# Reading mutations in a nanobody against a short chain dehydrogenase

The target, a bacterial short chain dehydrogenase: MGKLTGKTALITGALQGIGEGIARTFARHGANLILLDISPEIEKLADELCGRGHRCTAVVADVRDPASVAAAIKRAKEKEGRIDILVNNAGVCRLGSFLDMSDDDRDFHIDINIKGVWNVTKAVLPEMIARKDGRIVMMSSVTGDMVADPGETAYALTKAAIVGLTKSLAVEYAQSGIRVNAICPGYVRTPMAESIAASRTRKIQSRC

The starting nanobody: EVQLVESGGGLVQAGGSLRLSCVASGIISSSSTMAWYRQPPGNERDWVATIYKKSTRYADSVKGRFTVSRDNAKNTLYLQMNSLEPEDTATYYCWDIAEAIWGQGTLVTVSS

Modelled complex:
């Protein structure tokens, strides 16, 4: 019996990278999955996980677009019934010095990493409040909170903003049975990986 | 319900240009996310470009050659394709993410 048996988790940005890893891990722990991505290829990942015996539904949405999010969540709830866990993982990191980054690339970070999280959370939270039960996980980064690297200013700004959102929602809805937490995956290490992590090559790969 | 109709496809020699259009039969909000996808013969659909408000994104294979745009007054999405290569041969589809609908596609064939 897995730790998440009987729970349904919505994971945004689930097609690849950290989101895919979370999806596979949650499936191994018995969760039913709603996988959200802007790419319709998310349907192939859902089919693969279903073929392995997991319960998994794919939905296509652009997190920047509230209508897209609302439609996707409505379709997902028709199939899965409820959402117990939300993992806000969809995000982008485009490198660029502060002075060279265009307003469009800046806004791309804000629209996805901040407004996208807002849109999905606002679509999911009312039903969790009505049940007085829900967990929201925000994927953040140590870069925006504890450390900084050159060329990541827009990314770091948005990830620091998510910490503030996490704290505010946690306080506001604690008495509604909602738990809101941020996870910073940038320095999740084993002892061997930490020795190797002094290498800039691994650090660069993990950021984008 | 929104229906999408693509047009502007055809046969073109390598290095040439085409402009694809996608006309929506209903109201498409200027904040609705729309995209172009393509399906090469015998392959799956590949993402080409996405537009949300003024924000555009492109697949690496088409950056600098293709431009997506929209005309909200005409309810139309465009794809300007320049410097076409034989590898761009595909059926091109427009996609409205919020309505979860595809057009029927328009064939682009690029000959060497």
């Amino acid at each position: 019996m897995g730790k998440l048996t009987g729970k349904t988790a919505l994971i945004t940005g689930a097609l690849q990278g950290i989101g895919e890893g979370i999806a596979r891990t949650f499936a191994r722990h018995g969760a039913n999955l709603i996988l959200l991505d802007i790419s319709p290829e998310i349907e192939k990942l859902a089919d693969e996980l279903c073929g392995r015996g997991h319960r998994c539904t794919a939905v296509v949405a652009d997190v920047r677009d509230p209508a897209s999010v609302a439609a996707a969540i409505k379709r997902a709830k028709e199939k899965e019934g409820r959402i117990d866990i939300l993992v806000n993982n969809a995000g982008v990191c485009r490198l660029g010095s502060f002075l060279d980054m265009s307003d469009d690339d800046r806004d791309f970070h804000i629209d996805i990493n901040i407004k996208g999280v807002w849109n999905v959370t606002k679509a999911v939270l009312p039903e969790m409040i009505a049940r007085k039960d829900g967990r929201i996980v925000m994927m953040s980064s140590v870069t925006g909170d504890m450390v900084a690297d050159p060329g990541e200013t827009a990314y770091a700004l948005t990830k620091a903003a998510i910490v503030g959102l996490t704290k505010s929602l946690a306080v506001e809805y604690a008495q509604s049975g909602i738990r809101v937490n941020a996870i910073c995956p940038g320095y999740v290490r084993t002892p061997m990986a930490e020795s190797i992590a002094a290498s800039r090559t691994r650090k660069i790969q993990s950021r984008c | 319900e929104v229906q999408l109709v693509e047009s502007g496809g055809g046969l073109v020699q390598a290095g040439g240009s085409l402009r694809l259009s996608c006309v929506a039969s209903g109201i498409i909000s200027s904040s609705s996310t729309m995209a172009w996808y393509r399906q090469p013969p015998g392959n799956e659909r590949d993402w080409v470009a996405t537009i949300y408000k003024k924000s555009t994104r492109y697949a690496d294979s088409v950056k600098g050659r293709f431009t997506v745009s929209r005309d909200n007054a005409k309810n139309t999405l465009y794809l300007q394709m320049n410097s076409l290569e034989p590898e761009d041969t595909a059926t091109y589809y427009c996609w409205d993410i919020a309505e979860a609908i595809w057009g029927q596609g328009t064939l682009v064939t690029v000959s060497s």

The site on the target combines nonpolar residues (Ile38, Pro40, Val60, Ala61, Ala67, Phe108) with charged ones (including Lys44, Asp62, Arg64, Asp65, Arg94). Numbering is sequential along each chain, not by an antibody scheme.

Every structure and every verdict on binding here comes from calculation, not measurement. Each candidate is compared with the parent sequence, the best design so far.

## Ser31Asp

The starting nanobody has no reliable placement on the target, so Ser31 in CDR1 has no assignable partners. What does a negative charge do here?

Prediction: The candidate ranks worse. It too lacks a settled pose, so contacts cannot explain why.

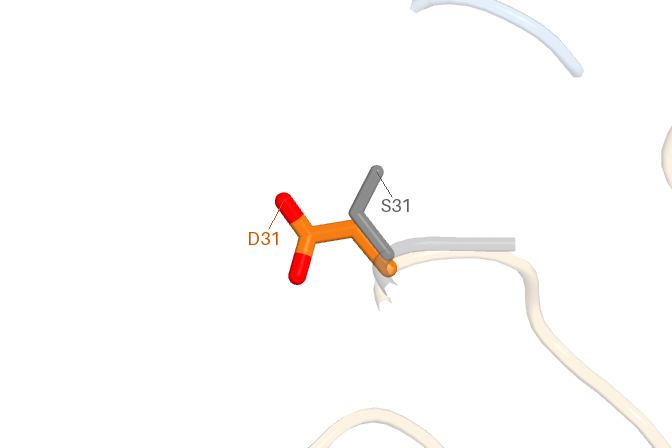
Ser31Asp, with the old side chain gray and the new one orange; target residues, otherwise blue, are too distant to be drawn. Each close-up shows one of several predicted models, with close polar atoms joined by dashes; only those that persist from model to model count as bonds in the text.

## Trp95Ser

Trp95 in CDR3 likewise has no defined contacts. What if its large ring gives way to a small, polar serine?

Prediction: The calculation disfavors this mutation, and the placement stays uncertain.

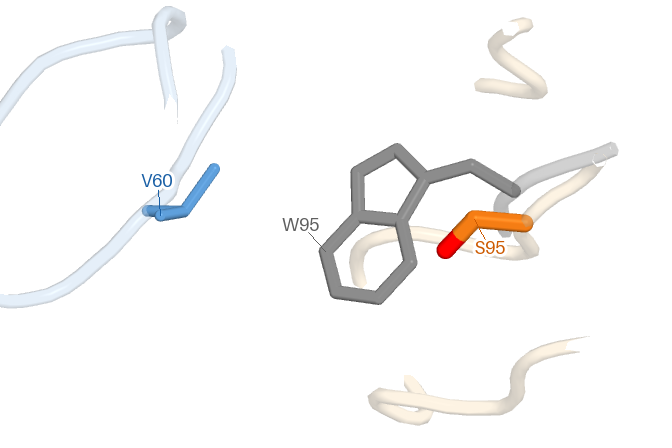
Trp95Ser beside target Val60.

## Tyr52Met

How does flexible methionine compare with aromatic Tyr52 in CDR2, whose partners are also undefined?

Prediction: The predicted effect is negative, again with no dependable structure to interpret.

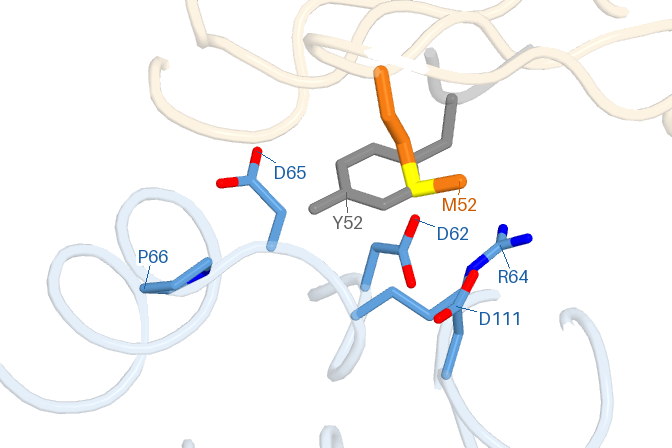
Tyr52Met with target Asp62, Arg64 and Asp65.

## Thr33Asn

Thr33 in CDR1 has no established contacts either. Does it matter if an amide replaces its hydroxyl and methyl groups?

Prediction: By the model, this candidate is less likely to bind. No pose emerges to suggest a reason.

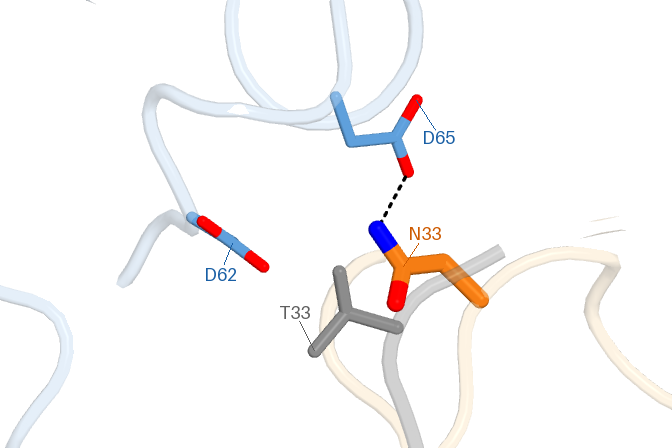
Thr33Asn near target Asp62 and Asp65.

## Ala98Leu

Ala98 in CDR3 offers only a methyl group and has no known partner. What follows from a larger hydrophobic side chain?

Prediction: The candidate ranks far better and becomes the parent sequence. The nanobody now adopts a defined pose, with Leu98 grazing target Ala67, Ser68, Ala71 and Arg75. Leucine plausibly suits the small side chains of this helix, though such light contact hardly explains so large a gain.

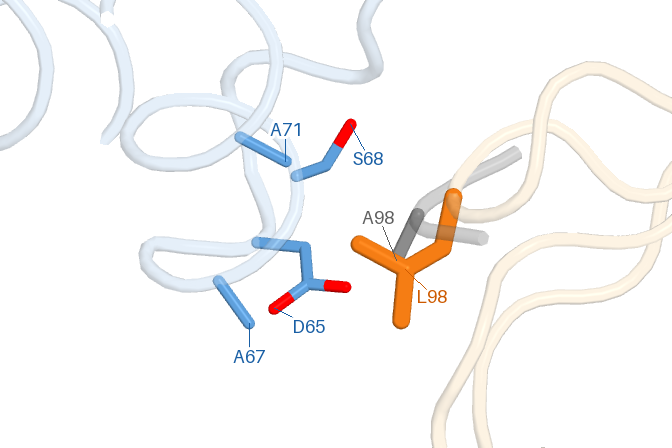
Ala98Leu with target Ala67, Ser68 and Ala71.

## Leu98Lys

Leu98 skims that target helix from Ala67 to Arg75. How does a long, positively charged lysine fare there?

Prediction: The modelled interaction gets weaker, even though Lys98 rests against target Ala67 and Ser68 and its backbone hydrogen-bonds to Arg75. A positive charge may be unwelcome among alanines and near an arginine.

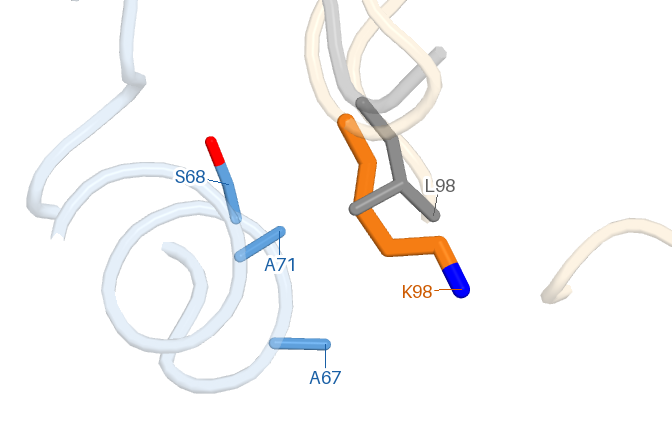
Leu98Lys beside target Ala67, Ser68 and Ala71.

## Tyr52Trp and Arg57Tyr

In CDR2, Tyr52 lies against target Arg64 and Asp65 and hydrogen-bonds to the Arg64 backbone. Binder Arg57 forms a salt bridge with target Asp105, hydrogen-bonds to the Asp104 backbone and leans on Phe108, close to the like-charged Arg94. What happens with tryptophan at 52 and tyrosine at 57?

Prediction: The pair is strongly disfavored, and the pose becomes uncertain. Either mutation could disrupt those polar bonds, so neither can be singled out.

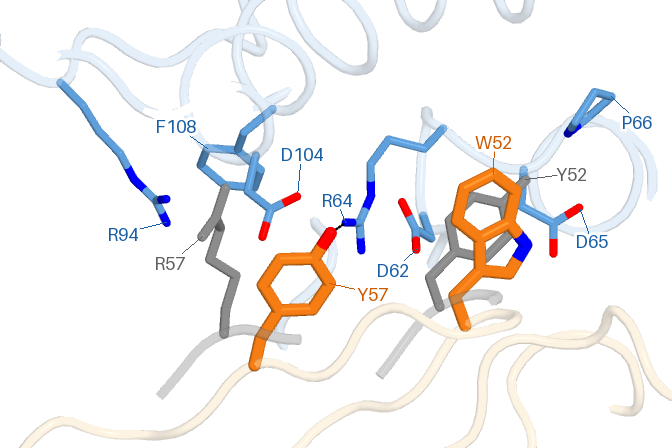
Tyr52Trp and Arg57Tyr with target Arg64, Asp65, Arg94 and Phe108.

## Arg57Lys

Lysine keeps the charge that Arg57 presents to target Asp105 and Arg94. Are the two interchangeable?

Prediction: The candidate ranks far worse and has no reliable placement. Positive charge alone is evidently insufficient; arginine's flat, hydrogen-bonding tip may be what suits target Asp104, Asp105 and Phe108.

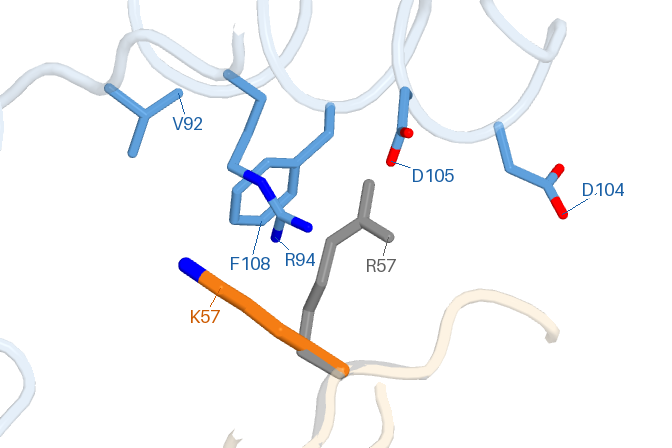
Arg57Lys, overlaid on the parent's pose, with target Arg94, Asp104, Asp105 and Phe108.

## Thr50Arg and Leu98Asp

Thr50 in CDR2 just reaches target Arg64, while Leu98 brushes the target helix around Ala67. What comes of making the first positive and the second negative?

Prediction: The predicted effect is strongly negative, and the defined pose disappears. Arginine might repel target Arg64, or aspartate might resist shedding water beside the alanines, but the two are not tested separately.

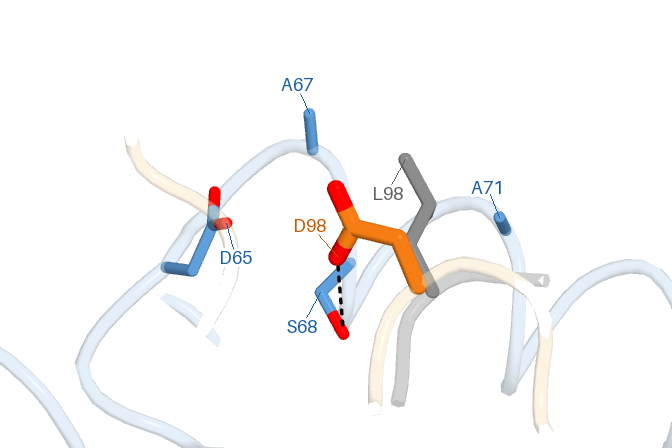
Leu98Asp with target Asp65, Ala67, Ser68 and Ala71.

## Met34Arg and Arg57Glu

Met34 in CDR1 makes no consistent target contact. Arg57 pairs with target Asp105 and touches Asp104 and Phe108, near Arg94. What if position 34 gains a positive charge while position 57 reverses its own?

Prediction: The calculation favors this candidate, and both mutations enter the parent sequence. Glu57 forms a salt bridge with target Arg64 and still meets Phe108, while binder Arg34 finds no steady partner. An acid near two target arginines, replacing a like-charge encounter, is a plausible explanation, although neither mutation is isolated.

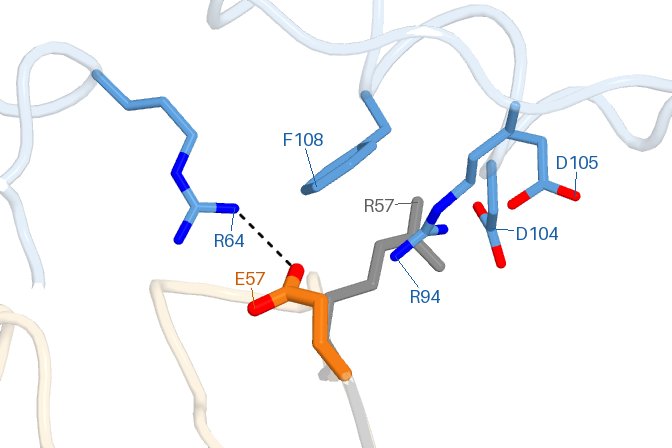
Arg57Glu among target Arg64, Arg94, Asp105 and Phe108.

## Tyr52Glu and Ile97Thr

Tyr52 engages target Arg64 and Asp65, and Ile97 in CDR3 nestles against target Ile38, Val60, Ala61 and Asp62. How do an acid at 52 and a polar threonine at 97 compare?

Prediction: Binding becomes far less likely, by the model, with no settled pose. Lost aromatic contact, lost hydrophobic contact or both may be responsible.

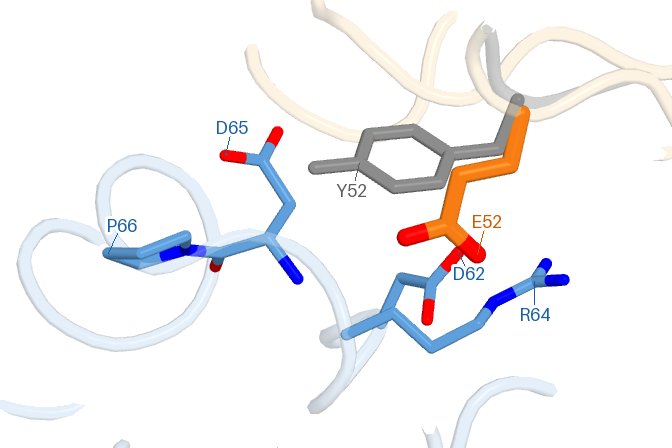
Tyr52Glu, overlaid on the parent's pose, with target Asp62, Arg64 and Asp65.

## Thr50Tyr

Thr50 makes only glancing contact with target Arg64. What does a bulky aromatic ring do in its place?

Prediction: It ranks worse. Tyr50 reaches target Ile38, and binder Glu44 no longer sits near the like-charged target Glu41. Both changes look helpful, so the contacts do not explain the result.

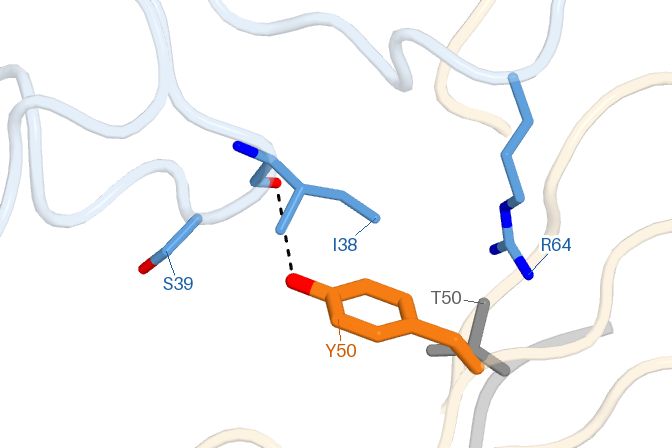
Thr50Tyr with target Ile38, Ser39 and Arg64.

## Ile97Ser

Ile97 covers target Ile38, Val60, Ala61 and Asp62. How does the model respond to serine here?

Prediction: The modelled interaction gets much weaker, and the placement turns uncertain. A small hydroxyl side chain is probably a poor cover for this mostly nonpolar patch.

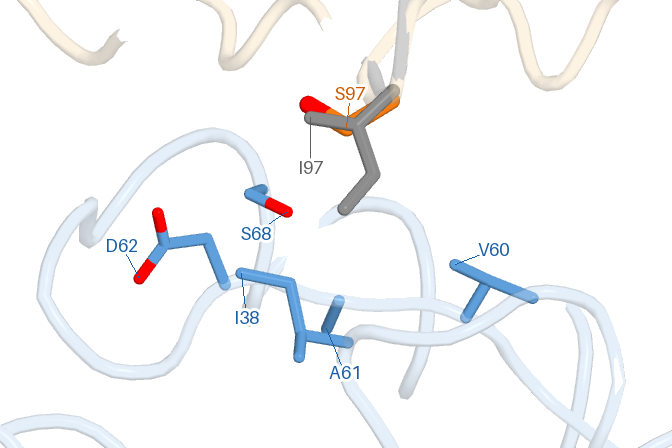
Ile97Ser beside target Ile38, Val60, Ala61 and Asp62.

## Tyr52Leu

Tyr52 contacts target Arg64 and Asp65, with a hydrogen bond to the Arg64 backbone. What changes with a purely hydrophobic leucine?

Prediction: The calculation strongly disfavors it and finds no dependable pose. Hydrophobic bulk apparently cannot replace tyrosine's ring and hydroxyl.

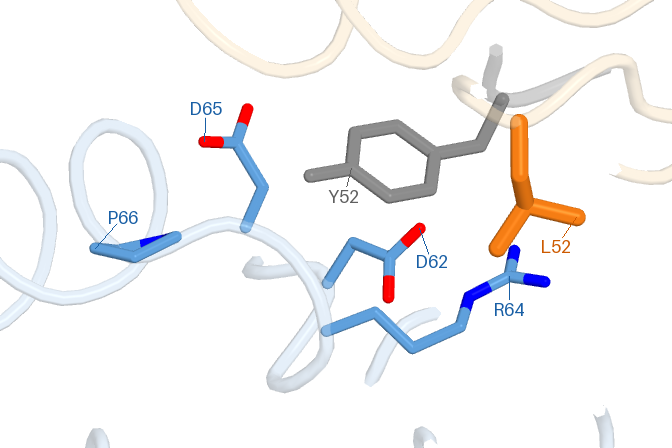
Tyr52Leu, overlaid on the parent's pose, near target Arg64 and Asp65.

## Tyr52Gly

Glycine removes the side chain that Tyr52 sets against target Arg64 and Asp65, and makes the loop more flexible. What is the net effect?

Prediction: This candidate ranks far worse, without a defined pose. Together with methionine and leucine, it suggests that tyrosine's particular shape and hydrogen bonding matter.

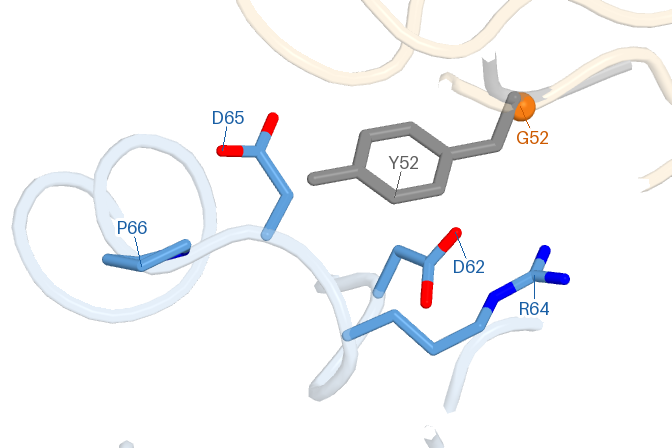
Tyr52Gly, overlaid on the parent's pose, with target Arg64, Asp65 and Pro66.

## Trp95His

In the current parent sequence, Trp95 rests on target Pro40 and Val60. How does histidine's smaller ring perform?

Prediction: The ranking is essentially unchanged, and Trp95 stays. His95 only brushes those two residues, and binder Ile97 loses contact with target Ile38. Since serine is disfavored in the starting design, some ring may be useful here, though the backgrounds differ.

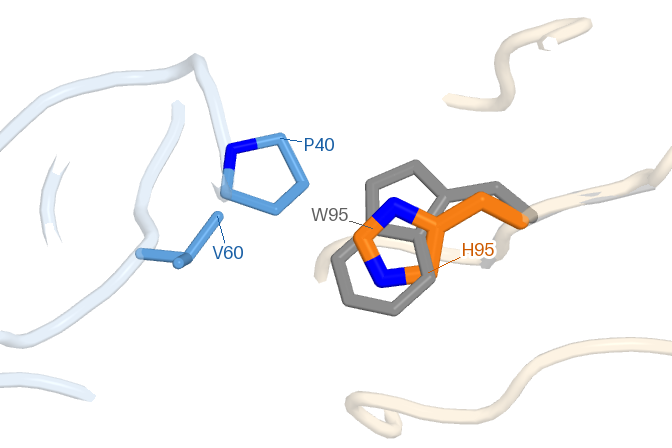
Trp95His beside target Pro40 and Val60.

## Ile97Val

Ile97 touches target Ile38, Val60, Ala61 and Asp62. Valine is similarly branched but one carbon smaller, so which way does the ranking go?

Prediction: The candidate ranks better, and Val97 joins the parent sequence. It keeps contact with target Val60 and Ala61 only. Unlike serine, valine preserves a nonpolar surface and may fit this strand more comfortably, but the contacts alone do not explain the gain.

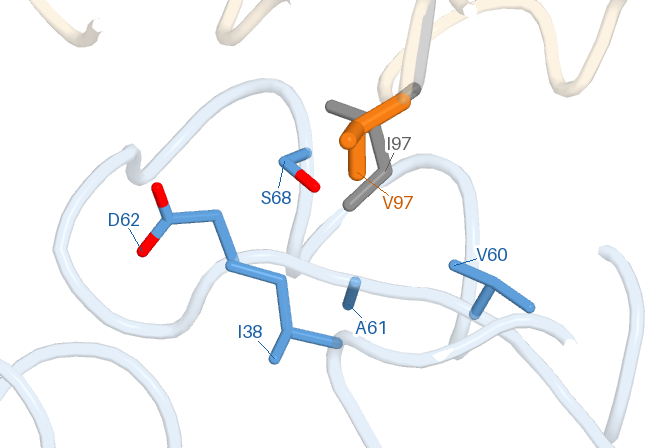
Ile97Val with target Ile38, Val60, Ala61 and Asp62.

## Glu57Asp and Leu98Ala

Glu57 now makes its salt bridge with target Arg94 and lies against Phe108, while Leu98 sits on target Ala67. What if both side chains are shortened?

Prediction: The predicted effect is negative. Asp57 keeps the salt bridge but loses target Phe108, and Ala98 only grazes target Ser68 and Arg75. Reduced reach at either position could account for this.

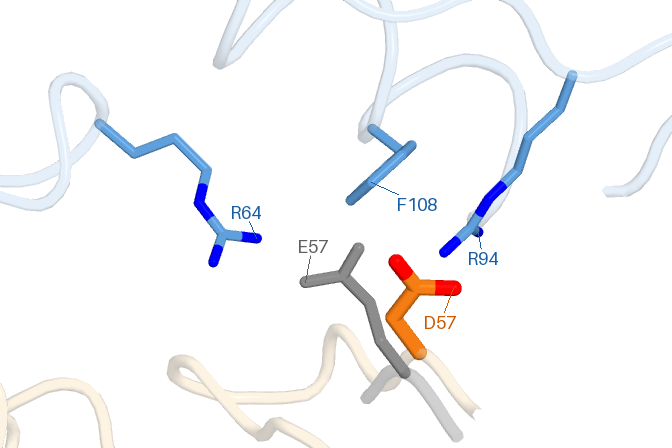
Glu57Asp with target Arg64, Arg94 and Phe108.

## What this target wants from a binder

The best design carries Met34Arg, Arg57Glu, Ile97Val and Ala98Leu. It ranks far better than the start, and its interface is confidently predicted.

Its sequence: EVQLVESGGGLVQAGGSLRLSCVASGIISSSSTRAWYRQPPGNERDWVATIYKKSTEYADSVKGRFTVSRDNAKNTLYLQMNSLEPEDTATYYCWDVLEAIWGQGTLVTVSS

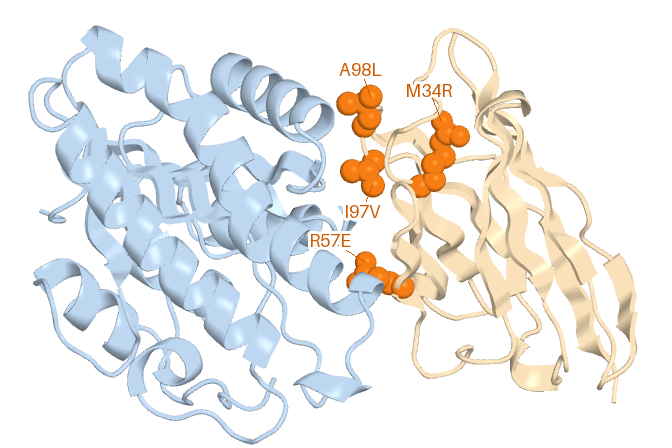
The final complex, with the target pale blue, the binder pale orange and side chains that differ from the start as orange spheres.

In CDR3, the predictions favor nonpolar side chains: valine at 97 against target Val60 and Ala61, and leucine at 98 against target Ala67. Position 95, facing target Pro40 and Val60, accepts tryptophan or histidine.

In CDR2, they favor tyrosine at 52, hydrogen-bonded to the backbone of target Arg64. They also favor glutamate at 57, long enough to reach both target Arg94 and Phe108, although its benefit is seen only alongside Met34Arg.

Around these, binder Thr33 and Ser55 hydrogen-bond to target Asp62 and Arg64, respectively. In the nanobody framework, Tyr37 and Trp102 meet target Pro40, and Glu44 pairs with target Lys44. Of these supporting positions, only 33 is tested.

The predictions argue against replacing Tyr52, making 97 polar, placing a charge at 98, enlarging Thr50 or using lysine at 57. They favor side chains matched in size and chemistry to each patch over those that simply add contacts.